The target is a bacterial methylase associated with pseudaminic acid biosynthesis. The site of interest is a set of largely hydrophobic strands, bordered by helices and by loops carrying charged residues.

Target sequence: MHNSSILDFVPSRQWDLTLIKGVLIHINPEALPQVYDKLFAACGSYLMVTEYYNPVPVAIPYRGHTDRLFKRDFAGEVMDRHPQLQLVDYGFVYHRDPNFPQDDITFFLMKKQ

Starting antibody Fv: VH: QVQLVQSGAEVKKPGSSVKVSCKASGGSSSNFILSWVRQAPGQGLEWMGWIIPNFGVTNYAQKFQGRVIITADESSNTAYMELNSLKSEDTAVYYCAKNPFGDFGFIFIAHINSPGIWGQGTMVTVSS VL: DIVLTQTPLSLPVSLGDQASISCRSSQSVVDNDGNNRLHWYLQKPGQSPKLLIYKMTNQFSGVPDRFSGSGSGTDFTLKISRVEAEDLGVYFCSQDIFILSYTFGAGTKLELK

Folding the sequences together gives this model.
């Protein structure tokens, strides 16, 4: 039931740039394909995924729960499901970067072909 | 309502660098694309690159790749454009300009239209 | 990559005249949604550019009805039905079909005869 507002979201149009940050990590993995389809449908040109990355799916213990925080290759999974998306840029925002002081996070910028 | 205020004019020698600031005031959201555009005297407009300040993501026009660095300080609502290895043809007015985002609470969206909010411009003169 | 060619480069007018300014793109600027991503700005002396028309036909907030845009694909026209003194300045077309390839025309100076 986490982030149920995105699961209820029905995109009525496309946007030049669609960004998601810190949301996919809290989605039940079984619901991720549906969310990927919604992001793709909302994307007219560019999709940016900014999440905690891991090359393999893992569930992270969070306040005594094992079903609330997930790390995985979200951008790779979205591109595998929607091959029209092509990776344009990616990067790592380091928590000690004085220009962007936040938790370590990765971004992936994809263009819809 | 939202205003973009830029740093003052600068005179630079060839081979040096310039760093122009752009401070946003009166705005309620830091979710936006900030572009830098320059205009040589008597000439047209030339896009240099953009930044999404709160994401730290930049994108540069190919002509300026390797010479331009766009950064932001979210705590002061100020963005910066630094142009290195200045040449006389870099003499121009440098503008910052802003496109807003929409926000659904779980995603952010933008139409990348032409920017509607522009700074007043910063004249940079490169001469020996 | 996409070159915008404006004609004429200088357009002398009398107040009250109708004026037409052309912009031709080297490639189509029609996006996946069918929008012509061609925009028009006015720059008055000593001022920053101001947006007039976006996506070919849409008037930006506060722009007088005497400004209109038309065209398709590669050929675009800005019309001013009755030129007023405040309309004098340089008009630029611009395109943003690709987020990485944002370009402007060289400008058309609208000036009193």
């Amino acid at each position: 039931m986490h982030n149920s507002s995105i699961l209820d979201f029905v995109p009525s149009r496309q946007w030049d740039l669609t960004l998601i940050k810190g949301v996919l990590i809290h989605i039940n993995p079984e619901a991720l394909p549906q969310v990927y389809d919604k992001l793709f449908a909302a994307c007219g040109s560019y999709l940016m995924v900014t999440e905690y990355y891991n090359p393999v799916p893992v569930a992270i213990p969070y306040r005594g729960h094992t079903d609330r925080l997930f790390k995985r290759d979200f951008a790779g999974e979205v591109m595998d499901r929607h091959p029209q998306l092509q990776l344009v840029d990616y990067g790592f925002v380091y928590h000690r970067d004085p220009n962007f002081p936040q938790d370590d996070i990765t971004f992936f910028l994809m263009k819809k072909q | 309502q939202v205003q973009l205020v830029q740093s003052g004019a600068e005179v630079k020698k060839p081979g040096s660098s310039v760093k122009v600031s752009c401070k946003a005031s009166g705005g309620s959201s830091s979710n936006f694309i900030l572009s830098w555009v320059r205009q040589a005297p008597g000439q047209g407009l030339e896009w240099m690159g953009w930044i999404i300040p709160n994401f730290g993501v930049t994108n540069y026009a190919q002509k300026f790749q390797g010479r331009v660095i766009i950064t932001a300080d979210e705590s002061s609502n100020t963005a910066y454009m630094e142009l290195n290895s200045l040449k006389s043809e870099d003499t121009a007015v440098y503008y910052c300009a802003k496109n807003p985002f929409g926000d659904f609470g779980f995603i952010f969206i933008a139409h990348i239209n032409s920017p509607g909010i522009w700074g007043q411009g910063t004249m940079v003169t490169v001469s020996s | 990559d996409i070159v915008l060619t404006q004609t004429p480069l200088s357009l002398p007018v009398s107040l009250g005249d109708q004026a037409s300014i052309s912009c031709r793109s080297s490639q189509s600027v029609v996006d996946n949604d069918g929008n012509n991503r061609l925009h028009w700005y006015l720059q008055k002396p000593g001022q920053s550019p101001k947006l007039l028309i976006y996506k070919m036909t849409n008037q930006f907030s506060g722009v007088p009805d005497r400004f209109s845009g038309s065209g398709s694909g590669t050929d675009f026209t800005l019309k001013i039905s009755r030129v007023e003194a405040e309309d004098l300045g340089v008009y630029f077309c611009s395109q943003d079909i690709f987020i990485l390839s944002y370009t402007f025309g060289a400008g058309t100076k609208l000036e009193l005869k």

All structures and binding effects here are computed, and nothing has been measured. HC and LC mark the binder's heavy and light chains, and numbering is sequential along each chain.

The first mutant is HC I52F+F55L+F108N, in CDR-H2 and CDR-H3. The starting design has no reliable pose, so the original contacts are unknown. The model says this combination weakens the interface. The pose stays uncertain and offers no explanation.

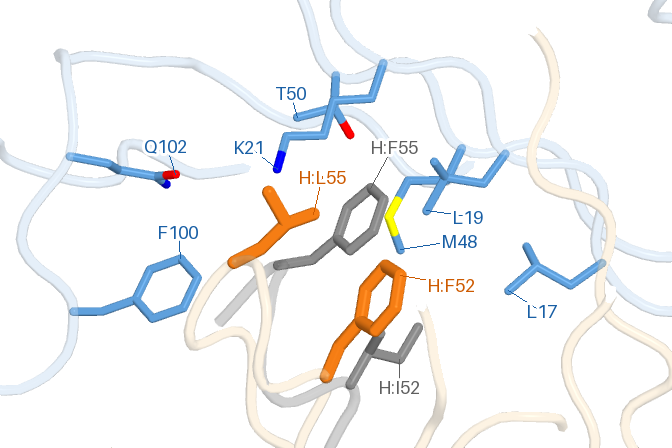
HC F55L and I52F near target L19, M48 and F100, with old side chains gray, new ones orange and target residues blue. These views use one predicted model apiece and draw its polar contacts as dashes; the text goes by what most predictions agree on, which may be fewer bonds.

HC F104M+F106K replaces two CDR-H3 aromatics in the starting design, again with unknown contacts. The predicted effect on binding is unfavorable. No dependable pose emerges, and neither substitution can be singled out.

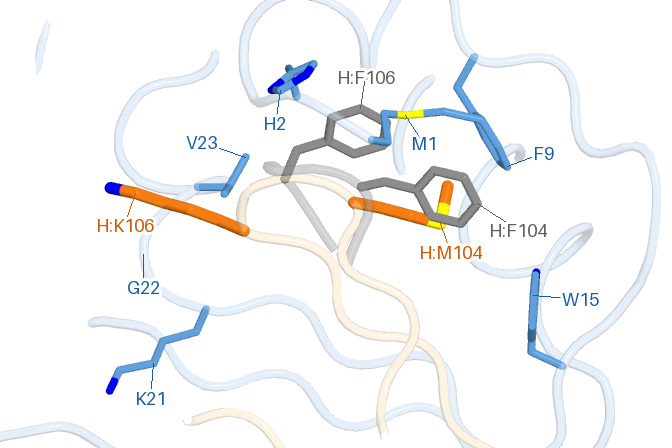
HC F106K and F104M near target H2, F9 and W15.

Next comes HC F101T+H111D with LC F98V, at CDR3 positions whose partners are likewise undefined. Affinity is expected to increase, and this becomes the best design so far. A credible pose appears, in which HC D111 forms a salt bridge with target R13, despite lying near the negative D16. The other two new residues make no consistent contact. The bridge may help anchor the loop, though removing either phenylalanine could also matter.

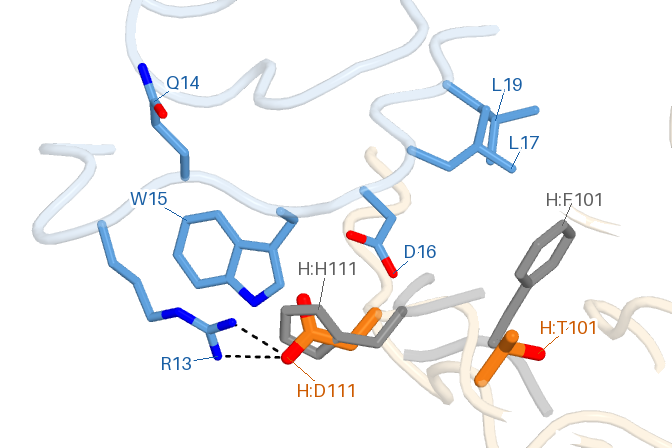
HC H111D and F101T near target R13, W15 and D16.

HC I109F changes a CDR-H3 residue resting against target W15 and T18. Predicted affinity improves, and the substitution is kept. The phenylalanine retains both contacts and also reaches target F9, suggesting that the larger ring fills this aromatic patch better. HC D111 now touches target W15 too.

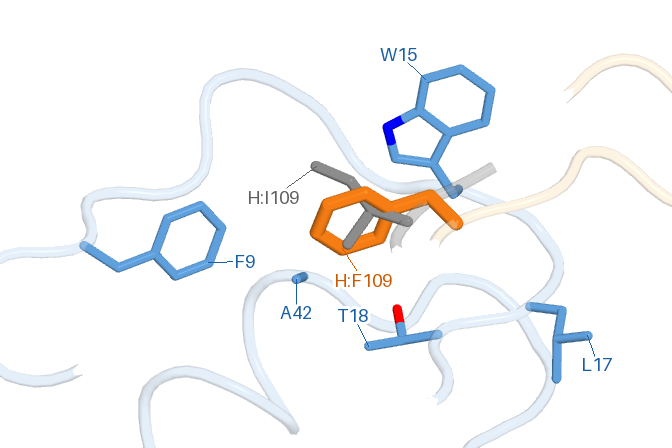
HC I109F with target F9, W15 and T18.

Now take HC A110R with LC D31T. The alanine makes backbone hydrogen bonds with target D16 and L17 and leans on L17, while the CDR-L1 aspartate grazes S45. The modelled interface weakens, so the pair is dropped. Arginine keeps the backbone bonds without the L17 packing, and threonine makes no lasting contact. Arginine's bulk or charge may be a poor fit, but the LC change could equally be responsible.

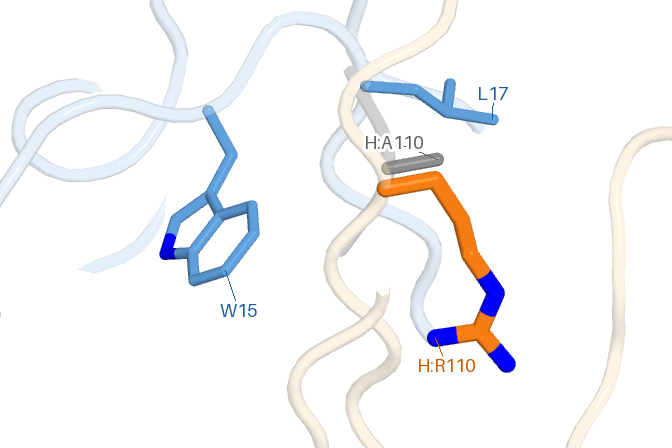
HC A110R beside target W15 and L17.

HC F109N with LC I97E replaces the ring touching target F9, W15 and T18, plus a CDR-L3 residue brushing Y46 and K111. The computed effect is unfavorable. The pose becomes uncertain, plausibly because a small polar amide cannot stand in for the ring, although the glutamate may contribute.

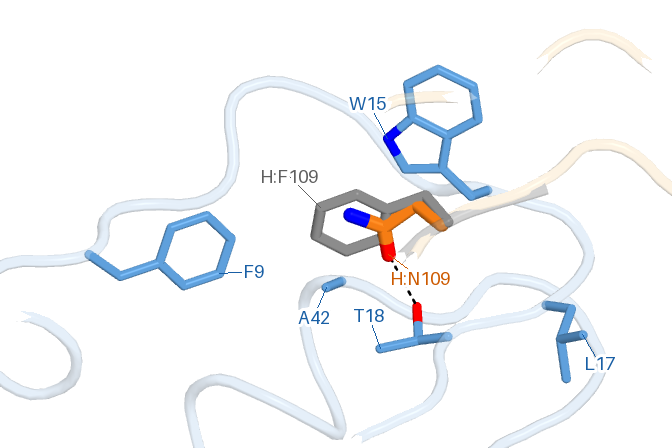
HC F109N with target F9, W15 and T18.

Another mutant combines HC V57M+F109D with LC N32S. Besides that same ring, it alters a CDR-H2 valine lying on target M48 and F107, and a CDR-L1 asparagine bonded to the backbone of K112 and Q113. Affinity is expected to fall sharply. No reliable pose remains. Putting a charge into the aromatic patch is a likely cost, but it is not tested alone.

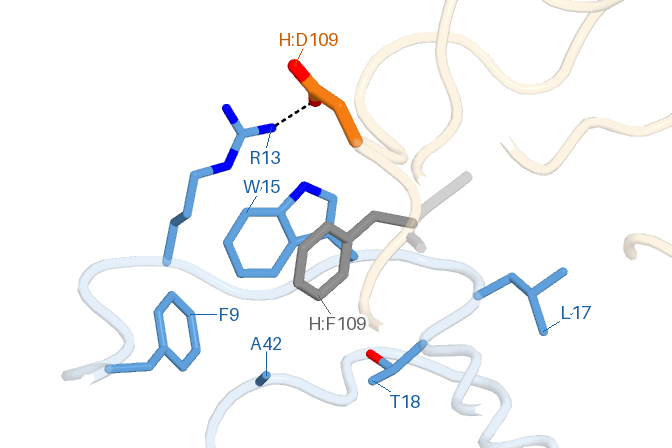
HC F109D with target F9, R13, W15 and T18.

HC G56D changes a CDR-H2 glycine that only skims target F100 and Q102. Predicted affinity holds about steady, and glycine stays. The aspartate finds no stable partner. Shifts elsewhere may cancel out: HC I33 gains target L17, for example, while HC I52 loses L19.

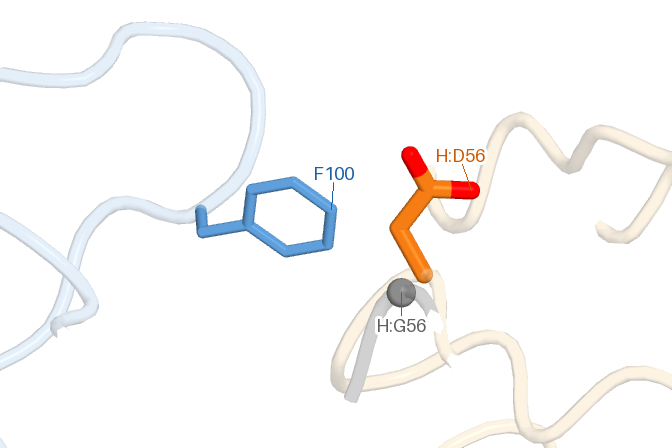
HC G56D near target F100, with the old binder overlaid on the new pose.

HC A110G removes the methyl group that touches target L17. The model leaves the interface about as strong, and alanine is retained. Glycine loses the packing but preserves both backbone bonds, which suggests that the main chain matters most here.

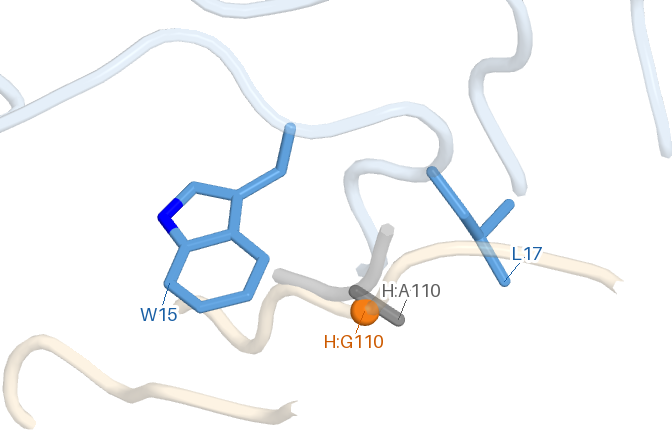
HC A110G beside target W15 and L17.

HC A110V with LC D33Q enlarges that alanine and replaces a CDR-L1 residue in marginal contact with target G44. The predicted effect is essentially null, and neither is adopted. Valine keeps the backbone bonds and L17 packing, while glutamine settles against G44. HC position 110 appears to tolerate several small, uncharged residues.

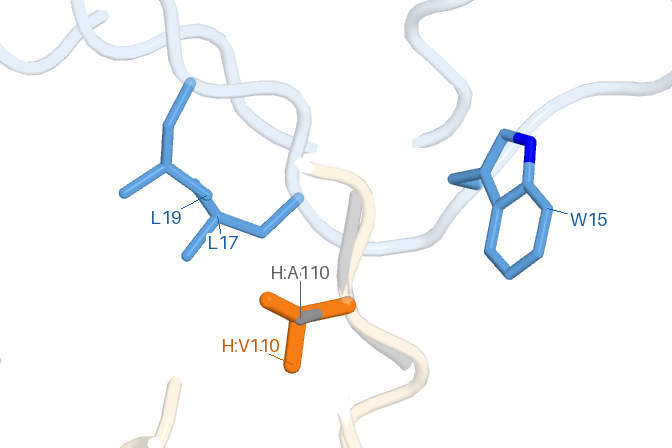
HC A110V beside target W15, L17 and L19.

In HC I52V+I112L, the first isoleucine contacts target L19. The second, in CDR-H3, touches D16 and Y46 and has a backbone hydrogen bond with D16. Affinity is expected to rise, and both substitutions carry forward. Those contacts survive, and HC L112 and I33 both gain target L17. Subtle reshaping probably seats the binder better along this strand.

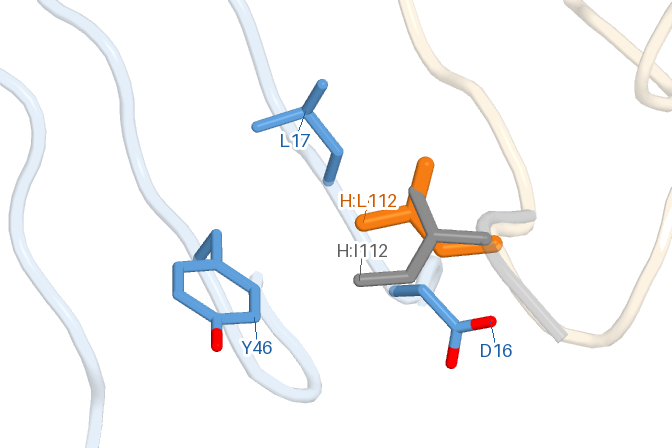
HC I112L with target D16, L17 and Y46.

HC I33F+V57I+S114G spans all three heavy-chain CDRs. The isoleucine touches target L17, the valine touches M48 and F107, and the serine has no regular partner. Predicted affinity improves greatly, making this the best design so far. HC F33 covers both L17 and L19, HC I57 keeps the valine's partners, and HC G114 makes no stable contact. Fuller hydrophobic packing may explain the gain, which comes despite a lost salt bridge between LC R37 and target D16, but the individual contributions are unresolved.

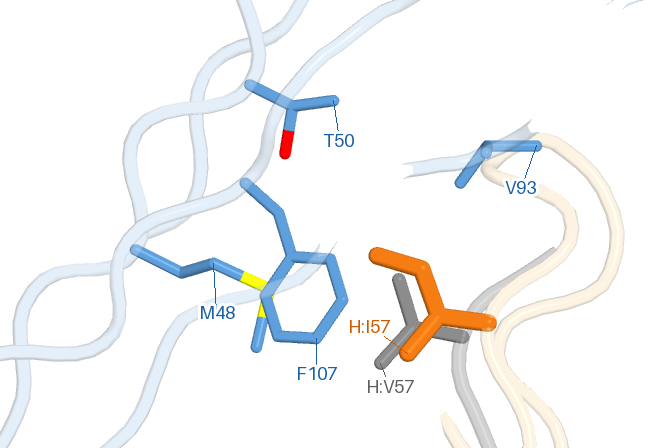
HC V57I with target M48, T50, V93 and F107.

HC T101S with LC D33N alters a glancing contact with target W15 and a hydrogen bond to S45, respectively. The model says interface strength is roughly unchanged, so the pair is set aside. Serine still grazes W15, and asparagine keeps S45 while adding a bond to the G44 backbone. HC F33 loses target L19, possibly offsetting that addition.

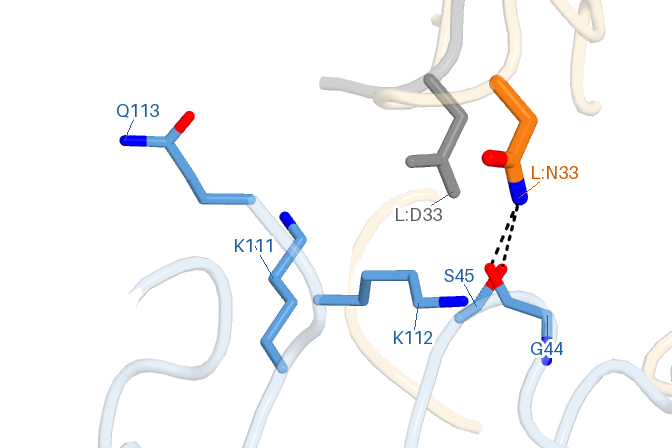
LC D33N near target G44, S45 and K111.

LC M56A+Y102L changes residues in CDR-L2 and CDR-L3, neither in steady contact with the target. The computed effect is favorable, and both are kept. Their replacements make no steady contact either, so the interface contacts do not explain the gain.

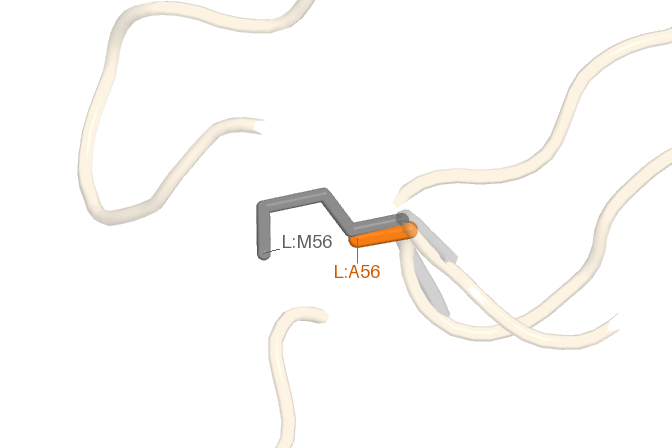
LC M56A, with no target residue close enough to draw.

In HC P53A+F108Y+P115F, neither proline has a consistent partner, while the phenylalanine lies against target L19 and pairs with its backbone. Affinity is predicted to increase, and all three carry forward. Tyrosine preserves both interactions, and the other two positions still lack partners. Elsewhere, HC W50 gains target M48, HC I57 gains T50 and LC D31 takes over a bond to S45, while HC F33 loses L19. Replacing the prolines may let the loops settle differently, though that effect is not isolated.

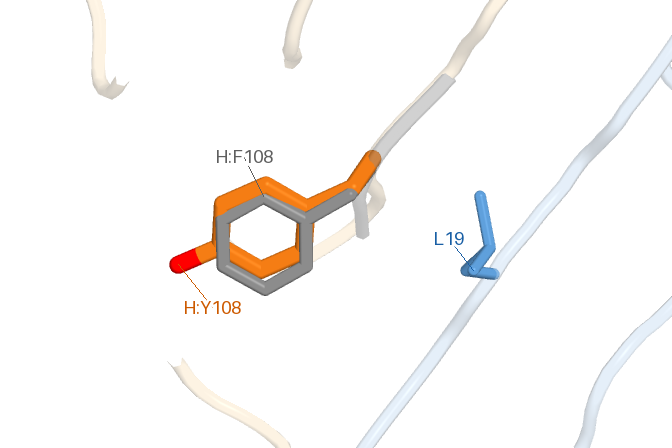
HC F108Y beside target L19.

HC L112R with LC R37N+I99K replaces a leucine touching target D16 and Y46, a CDR-L1 arginine again bridging to D16, and a CDR-L3 isoleucine against Y46 and L109. Predicted affinity holds about steady, so the mutant is not kept. HC R112 now forms a salt bridge with target D16 and LC K99 forms one with D89, but both positions stop packing against Y46, and LC N37 loses contact. The new charge pairs seem merely to compensate for what is lost.

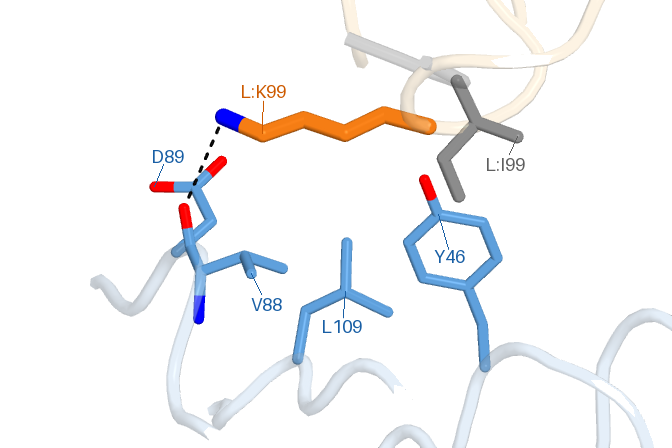
LC I99K with target Y46, V88, D89 and L109.

The overall best design carries HC I33F+I52V+P53A+V57I+F101T+F108Y+I109F+H111D+I112L+S114G+P115F and LC M56A+F98V+Y102L. It has a confidently modelled interface and is predicted to bind far better than the start.

Final sequence: VH: QVQLVQSGAEVKKPGSSVKVSCKASGGSSSNFFLSWVRQAPGQGLEWMGWIVANFGITNYAQKFQGRVIITADESSNTAYMELNSLKSEDTAVYYCAKNPTGDFGFIYFADLNGFGIWGQGTMVTVSS VL: DIVLTQTPLSLPVSLGDQASISCRSSQSVVDNDGNNRLHWYLQKPGQSPKLLIYKATNQFSGVPDRFSGSGSGTDFTLKISRVEAEDLGVYFCSQDIVILSLTFGAGTKLELK

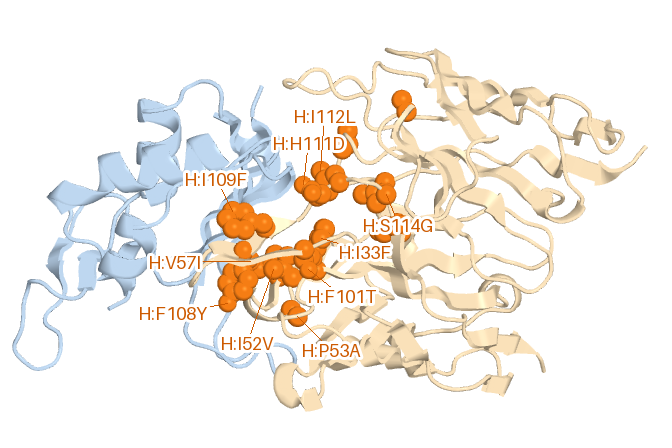
The final complex, with the target pale blue, the binder pale orange and side chains that differ from the start as orange spheres.

For this target, the predictions favor a CDR-H3 that pairs with the backbone of target D16, L17 and L19 through HC positions 108 and 110, with a small, uncharged residue at 110. The clearest side-chain preference is phenylalanine at HC 109, against target F9, W15 and T18. Combined substitutions also support an acid at HC 111 facing target R13, an aromatic at HC 33, and aliphatic residues at HC 52, 57 and 112 covering target L19, M48, F107 and Y46. HC F55 adds broad packing in the final model, while CDR-L1 supplies polar contacts and LC I99 and L100 cover target L109.

The predictions argue against polar or charged residues at HC 109 and, more tentatively, arginine at HC 110. They show no net benefit from trading hydrophobic packing for extra salt bridges.